The target is an MmpS family transport accessory protein from Bacteroidota.

Target sequence: MKTMNLLKTGISFMTFALLLSCSKDDANSNDNASTPTDSRNVKYEVSGTATGTFDVTYITGSSSGSNAVPSALPWTKEIVAPNGFFAPTINASVFGATPGKTLTAKIYVGGVVKKEQTEIVQSNGMAIIGGLQYSLK

Starting minibinder: SSSFIEVRIIWPPGGNKPSIGKSVEERAKIVREAAEEVKKELGVEITVEIEGDDVVATVKAKSSLQFFKVAQKLREKTGYEFVRVAPPPQ

Here is the predicted structure of the unmutated complex.
């Protein structure tokens, strides 16, 4: 359970890298399968059963972010990632909500869910997804 | 039941155009100045610290909705709209 036993971040990274390379898909050949690149089409989504005051903050460019205050779920935002390094990031919260309801954030790349997190509204009336992130390859 | 909840607002080094080229200390100064104004305007306790390359404001709010208002005002005053939020400690 220590840092090493917590599936060592290295194992998560290694497993992720191996699984992401997906030798099954089209990675068999010599071509670009051994160095896959992600689509630059990114979609953020916030969903769930919670109602209340929502606050969504997300990255839109390498040095820029935006805020939205959706009146209801689901909420979505599509962006085209800037060239170069880009790590889509979303923070989603609900306030004044009923305990037990849910809040879910997802990051889609090329129409595929790459990251997802669900939180339950706590007794203080809030749920916080504190920075869901994916790095485009 | 508790008189206050504690929630953290985290400004990372990236994601905000106005923060480009600023050290974490320069960013923290801007956030501290905004926090002093918000403390006076809303009567809330806000403590600003540096954690690595992040600037972190810890807010003691009477409710989650008060926290939301504090976070909005801090983003308005700093121009640092991109934040991460962390749940209350413990």
């Amino acid at each position: 359970m220590k840092t090493m036993n917590l599936l060592k971040t290295g194992i998560s990274f290694m497993t992720f890298a191996l699984l992401l390379s997906c030798s099954k898909d089209d990675a068999n050949s010599n071509d670009n399968a051994s160095t896959p690149t992600d689509s630059r089409n990114v979609k953020y989504e916030v969903s769930g059963t919670a109602t209340g005051t929502f606050d969504v903050t997300y990255i839109t460019g390498s040095s820029s972010g935006s805020n939205a205050v959706p009146s209801a779920l689901p909420w979505t935002k599509e962006i085209v990632a800037p060239n170069g390094f880009f790590a889509p990031t979303i923070n989603a919260s609900v306030f004044g909500a009923t305990p037990g309801k849910t809040l879910t954030a997802k990051i889609y790349v090329g129409g595929v869910v790459k990251k997802e997190q669900t939180e339950i509204v706590q007794s203080n009336g809030m749920a916080i997804i504190g920075g869901l992130q994916y790095s485009l390859k | 039941s508790s008189s206050f909840i504690e929630v953290r607002i985290i400004w990372p080094p990236g994601g905000n155009k106005p923060s480009i080229g600023k050290s974490v200390e320069e960013r923290a100064k801007i956030v501290r100045e905004a926090a002093e104004e918000v403390k006076k305007e809303l009567g809330v306790e806000i403590t600003v610290e540096i954690e690595g390359d992040d600037v972190v404001a810890t807010v003691k709010a009477k409710s989650s909705l008060q926290f939301f208002k504090v976070a909005q005002k801090l983003r308005e005053k700093t121009g640092y709209e991109f934040v991460r939020v962390a749940p209350p400690p413990q």

Every structure here, and every gain, loss or tie, is computed rather than measured.

What does S64→F, in the binder's second helix, do?

Result: A large predicted loss, so the starting design remains the baseline. The serine sits against target F95 and M126 and hydrogen-bonds to the backbone of G96. With phenylalanine, the binder cannot be placed reliably. The ring probably crowds this spot, and it cannot make the hydrogen bond.

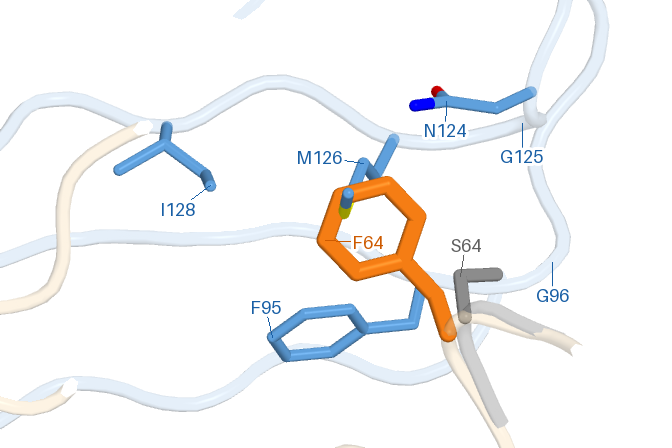
S64→F overlaid on the earlier pose near target F95, G96 and M126, with the old side chain gray, the new one orange and target residues blue. Only one of the repeated predictions is pictured each time, with dashes for its possible hydrogen bonds; only those that persist from model to model count as bonds in the text.

How does Q72→Y fare, further along that helix?

Result: This variant is a much poorer predicted binder and is dropped. The glutamine only grazes target V69, yet tyrosine leaves no dependable pose. So faint a contact explains little, though a rigid ring may not fit here.

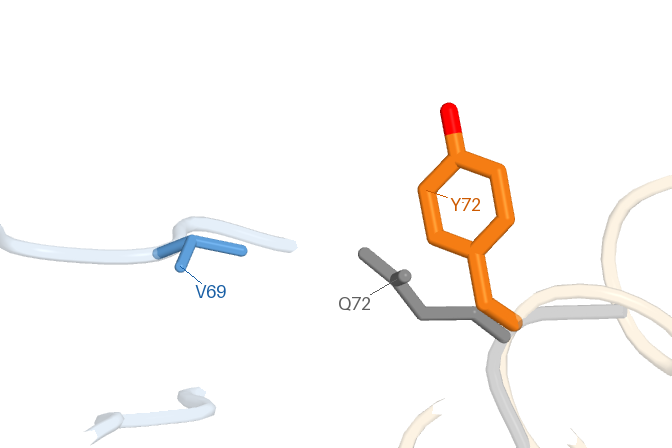
Q72→Y overlaid on the earlier pose beside target V69.

What about W11→F, in the binder's first strand?

Result: The swap brings a large predicted gain and sets a new baseline. Neither ring makes lasting contact with the target, but binder E81 now rests against target S66. The effect may be indirect, with the smaller ring letting the binder settle differently.

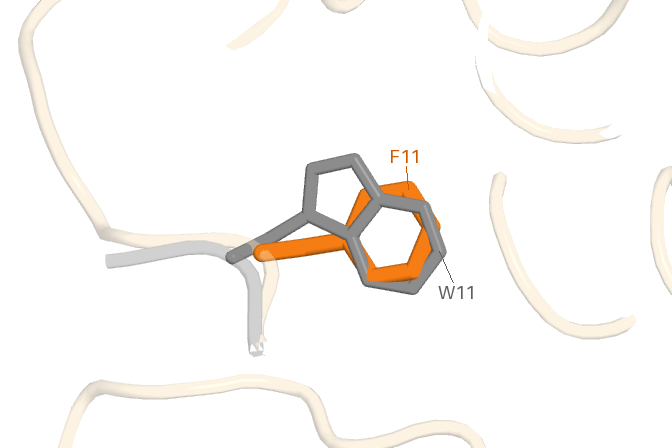
W11→F, with no target residue near enough to draw.

What happens when a binder loop takes E81→D?

Result: Predicted binding suffers a large loss, and E81 stays. Glutamate lies against target S66, whereas aspartate, with the same charge on a shorter arm, only brushes G65 and S66. That modest change does not account for so large a drop.

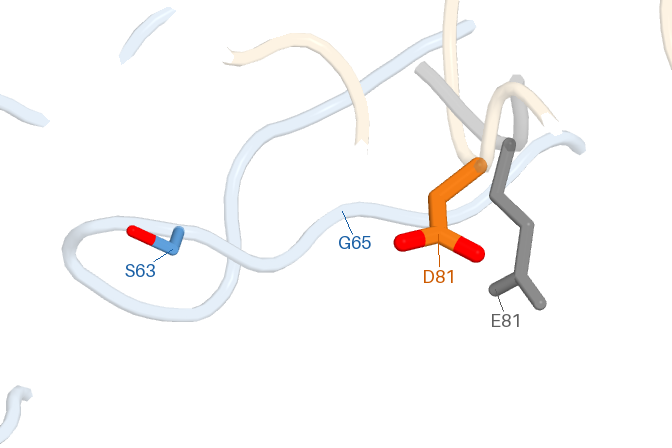
E81→D near target S63 and G65, with the old binder overlaid on the new pose.

And P87→N, near the binder's C-terminus?

Result: The variant is a better predicted binder and becomes the baseline. Proline grazes target I128, and asparagine grazes both M126 and I128. These contacts are too light to explain the gain, which might come from freeing the backbone of proline's ring.

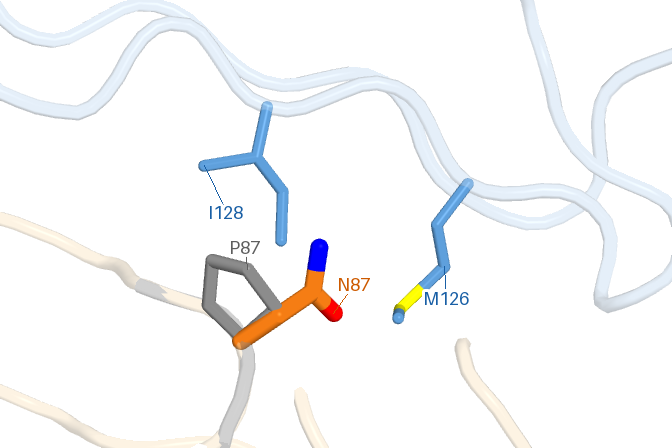
P87→N beside target M126 and I128.

How does R84→M play out in the binder's fourth strand?

Result: It is a large predicted loss and is discarded. Arginine lies along target G130 and G131 and hydrogen-bonds to the G130 backbone. Methionine is also long but has no donor group, and its variant finds no reliable pose. This suggests that the site favors a polar side chain.

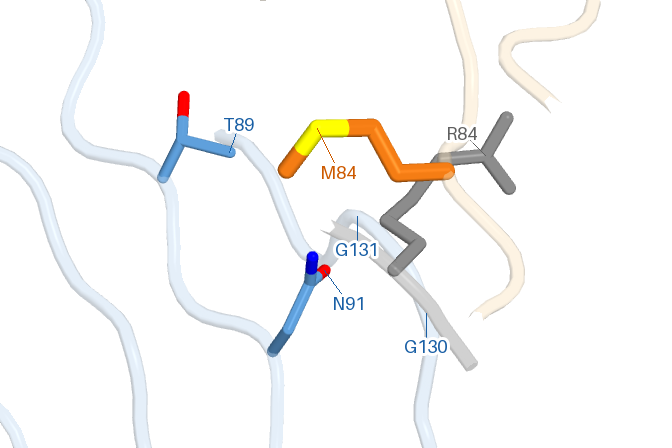
R84→M among target T89, N91, G130 and G131.

What comes of F67→L, in the second helix?

Result: Predicted binding is essentially unchanged, so the baseline keeps F67. Phenylalanine meets target F95, while leucine meets both F95 and M126. Elsewhere, a backbone hydrogen bond between binder G15 and target S62 disappears. Hydrophobic contact seems sufficient here, with or without a ring.

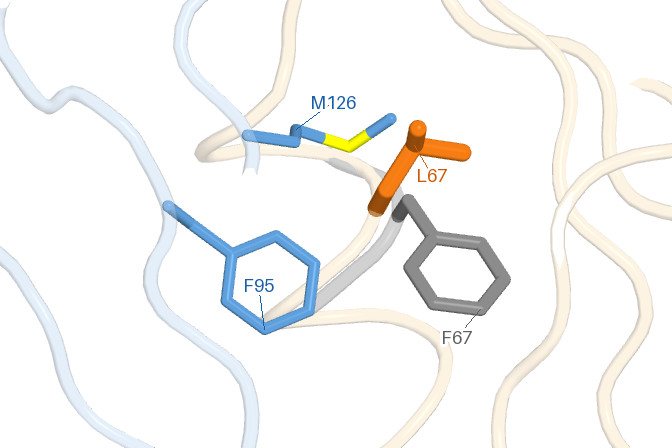
F67→L next to target F95 and M126.

What does the same swap do in a binder loop, as F82→L?

Result: The variant is a far poorer predicted binder and is set aside. Phenylalanine spreads across target T57, Y58, I59 and T89, and with leucine the pose becomes uncertain. A broad, flat ring probably covers this strand surface better than a smaller, branched side chain.

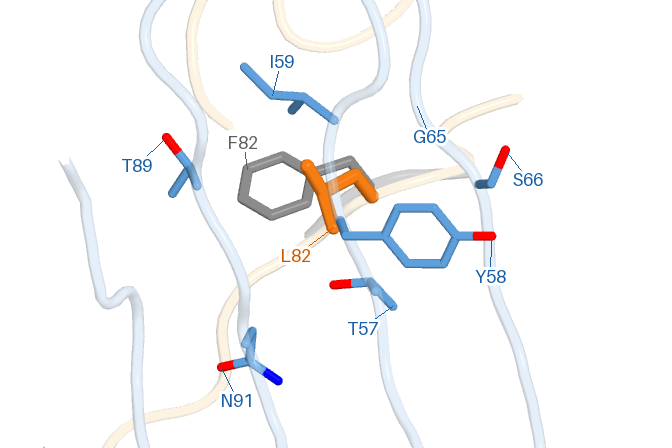
F82→L overlaid on the earlier pose near target T57, Y58, I59 and T89.

What if the second helix carries R75→E?

Result: A large predicted loss follows, and arginine is retained. It forms a salt bridge with target D55, lies against T57 and hydrogen-bonds to N67. The glutamate variant has no trustworthy pose, plausibly because a negative charge now faces D55, turning attraction into repulsion.

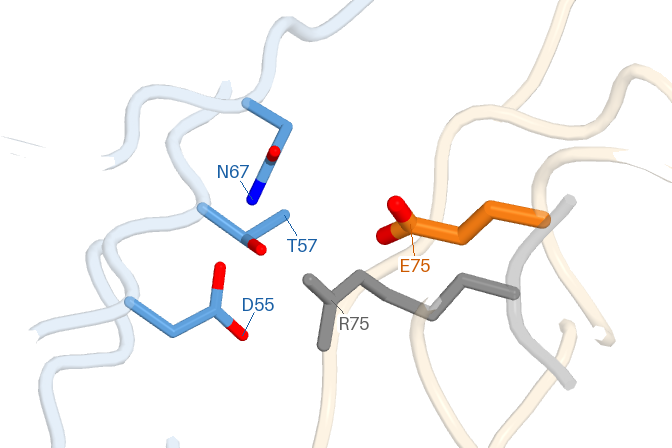
R75→E with target D55, T57 and N67.

How about F68→R, on the same helix?

Result: This is a much poorer predicted binder, leaving the baseline as it is. Phenylalanine nestles among target T53, D55, V69 and F95. Arginine keeps only T53 and F95, making no salt bridge with D55, and binder R75 loses its contact with target T57. A flexible, charged chain apparently fills this site less well than the ring.

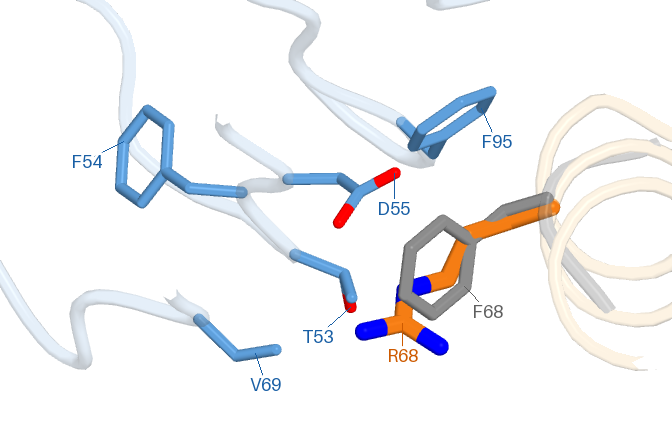
F68→R among target T53, D55, V69 and F95, with the old binder overlaid on the new pose.

What is the effect of I20→V, in a binder loop?

Result: A predicted loss, so I20 stays. Isoleucine rests on target S63, which the shorter valine hardly reaches. Binder G15 also loses its backbone hydrogen bond to target S62, and binder R84 no longer packs against target G130. The extra carbon may help seat the loop in this baseline.

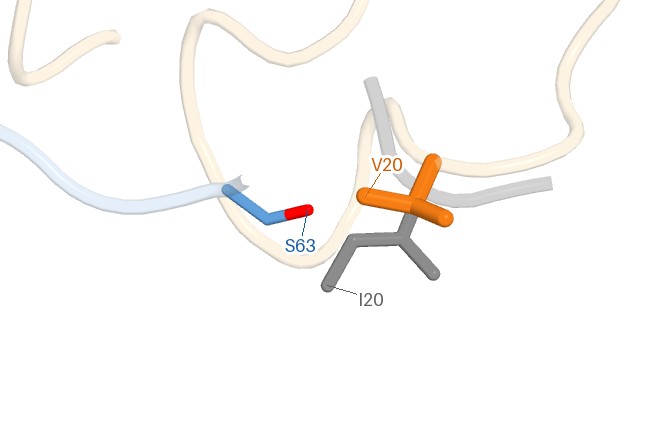
I20→V beside target S63.

Where does R84→H lead?

Result: To a poorer predicted binder, which is not kept. Histidine preserves the hydrogen bond to the target G130 backbone and adds one to N91, packing there instead of on G130 and G131. However, binder G15 and K17 lose backbone hydrogen bonds to target S62 and S63, and binder R75 leaves target T57. Retaining a donor may be why histidine costs less than methionine.

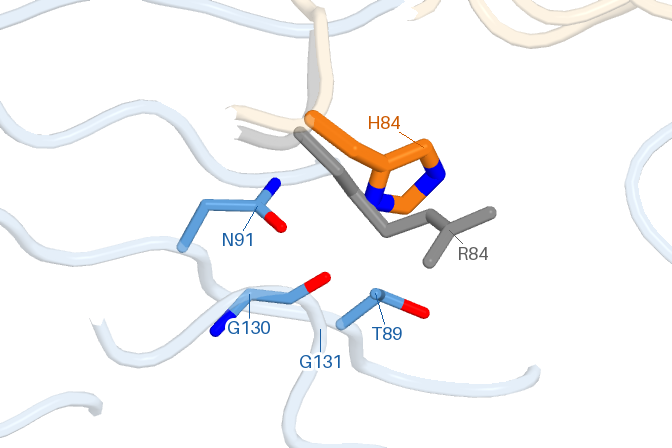
R84→H near target N91, G130 and G131.

What does V85→F do next door?

Result: It gives a predicted gain and is carried forward. Valine touches target I128 and makes a backbone hydrogen bond to N91. Phenylalanine lacks that bond but reaches D55, S93 and F95 as well as I128, and binder F82 gains contact with target G65. This wider coverage appears to outweigh losing the G15 and K17 backbone bonds to target S62 and S63, along with I20's contact with S63.

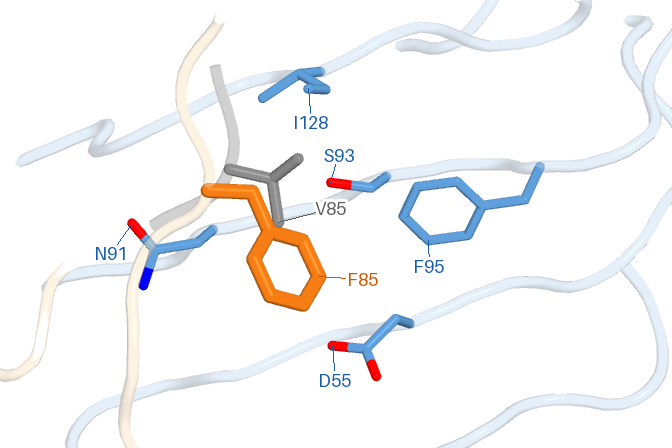
V85→F among target D55, S93, F95 and I128.

What happens when K39→A, E81→N, F82→Y and V83→L arrive together?

Result: The combination is a better predicted binder and becomes the baseline, though no single swap can take the credit. Binder position 39, in the first helix, has no lasting target contact either way. N81 skims target T57 and N67, where glutamate also skimmed G65 and S66. Y82 keeps the ring against target T57, Y58, I59 and G65, gives up T89 and adds a hydrogen bond to N91. L83 preserves valine's backbone bond to target T57, while binder R84 loses its bond to target G130.

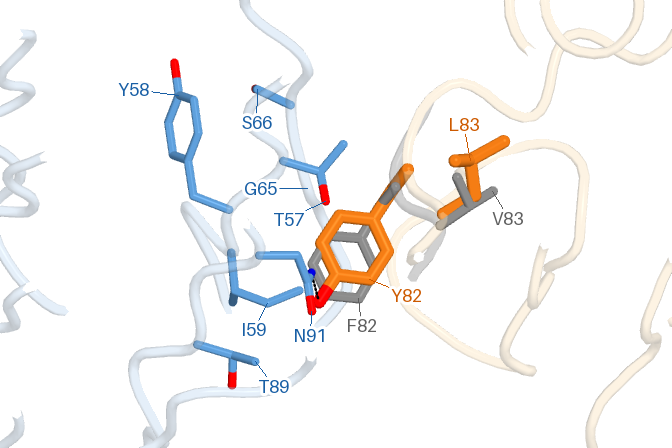
F82→Y and V83→L near target T57, Y58, I59, G65 and N91.

How does G15→D fare in its binder loop?

Result: The swap is a predicted loss, and glycine remains. In this baseline, G15 pairs backbone to backbone with target G65. Aspartate instead touches and hydrogen-bonds to target S63, while binder F85 slips off target S93. Glycine's flexibility may be what permits the backbone pairing.

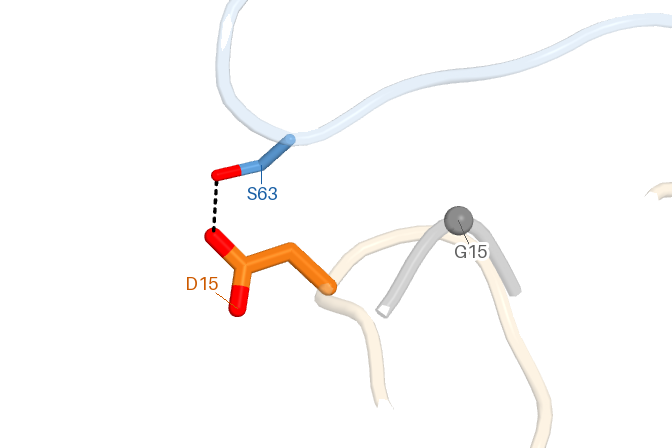
G15→D beside target S63, with the old binder overlaid on the new pose.

What about S64→R, back in the second helix?

Result: It is a large predicted loss and is rejected. Arginine touches target F95 and G96 but gives up serine's contact with M126 and its hydrogen bond to G96. Binder L65 loses both F95 and G96, although binder I20 regains target S63. As with phenylalanine, bulk here probably keeps the helix from sitting close.

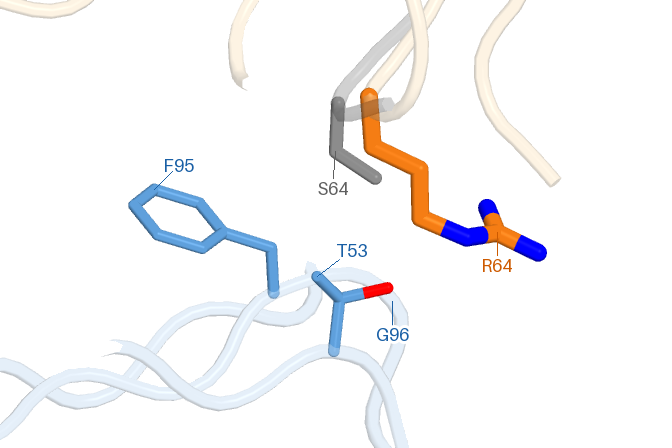
S64→R near target T53, F95 and G96, with the old binder overlaid on the new pose.

The best design overall carries W11→F, K39→A, E81→N, F82→Y, V83→L, V85→F and P87→N. It is a far better predicted binder than the start, with a confidently modelled interface.

Final sequence: SSSFIEVRIIFPPGGNKPSIGKSVEERAKIVREAAEEVAKELGVEITVEIEGDDVVATVKAKSSLQFFKVAQKLREKTGYNYLRFANPPQ

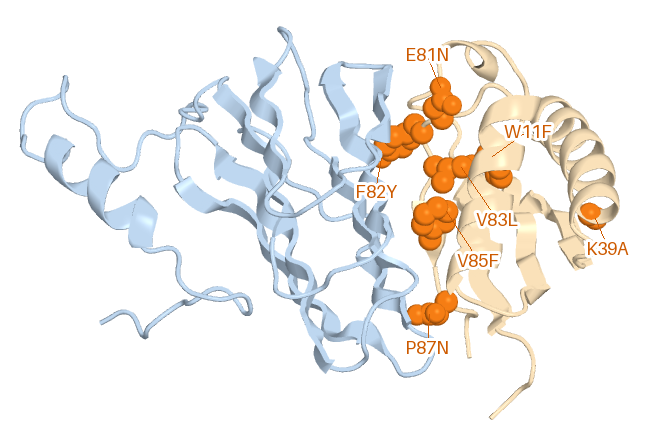
The final complex, with the target pale blue, the binder pale orange and side chains that differ from the start as orange spheres.

So what does this target want from a binder?

The predictions favor hydrophobic cover around target F95, M126 and I128. Binder F68 and F85 supply rings, position 67 accepts phenylalanine or leucine, and I5, V7 and L65, never varied, complete the patch. Beside them, a small serine at binder position 64 bonds to target G96.

Along the target's D55–I59 strand, the models prefer positively charged R75 opposite D55 and an aromatic ring at position 82, with the backbone at 83 bonded to T57. They also favor arginine at 84, glycine at 15 and, away from the interface, phenylalanine over tryptophan at 11.

They disfavor bulk at 64, arginine at 68, tyrosine at 72, a negative charge at 75, aspartate at 81, leucine at 82 and, in the baseline where it was tried, valine at 20.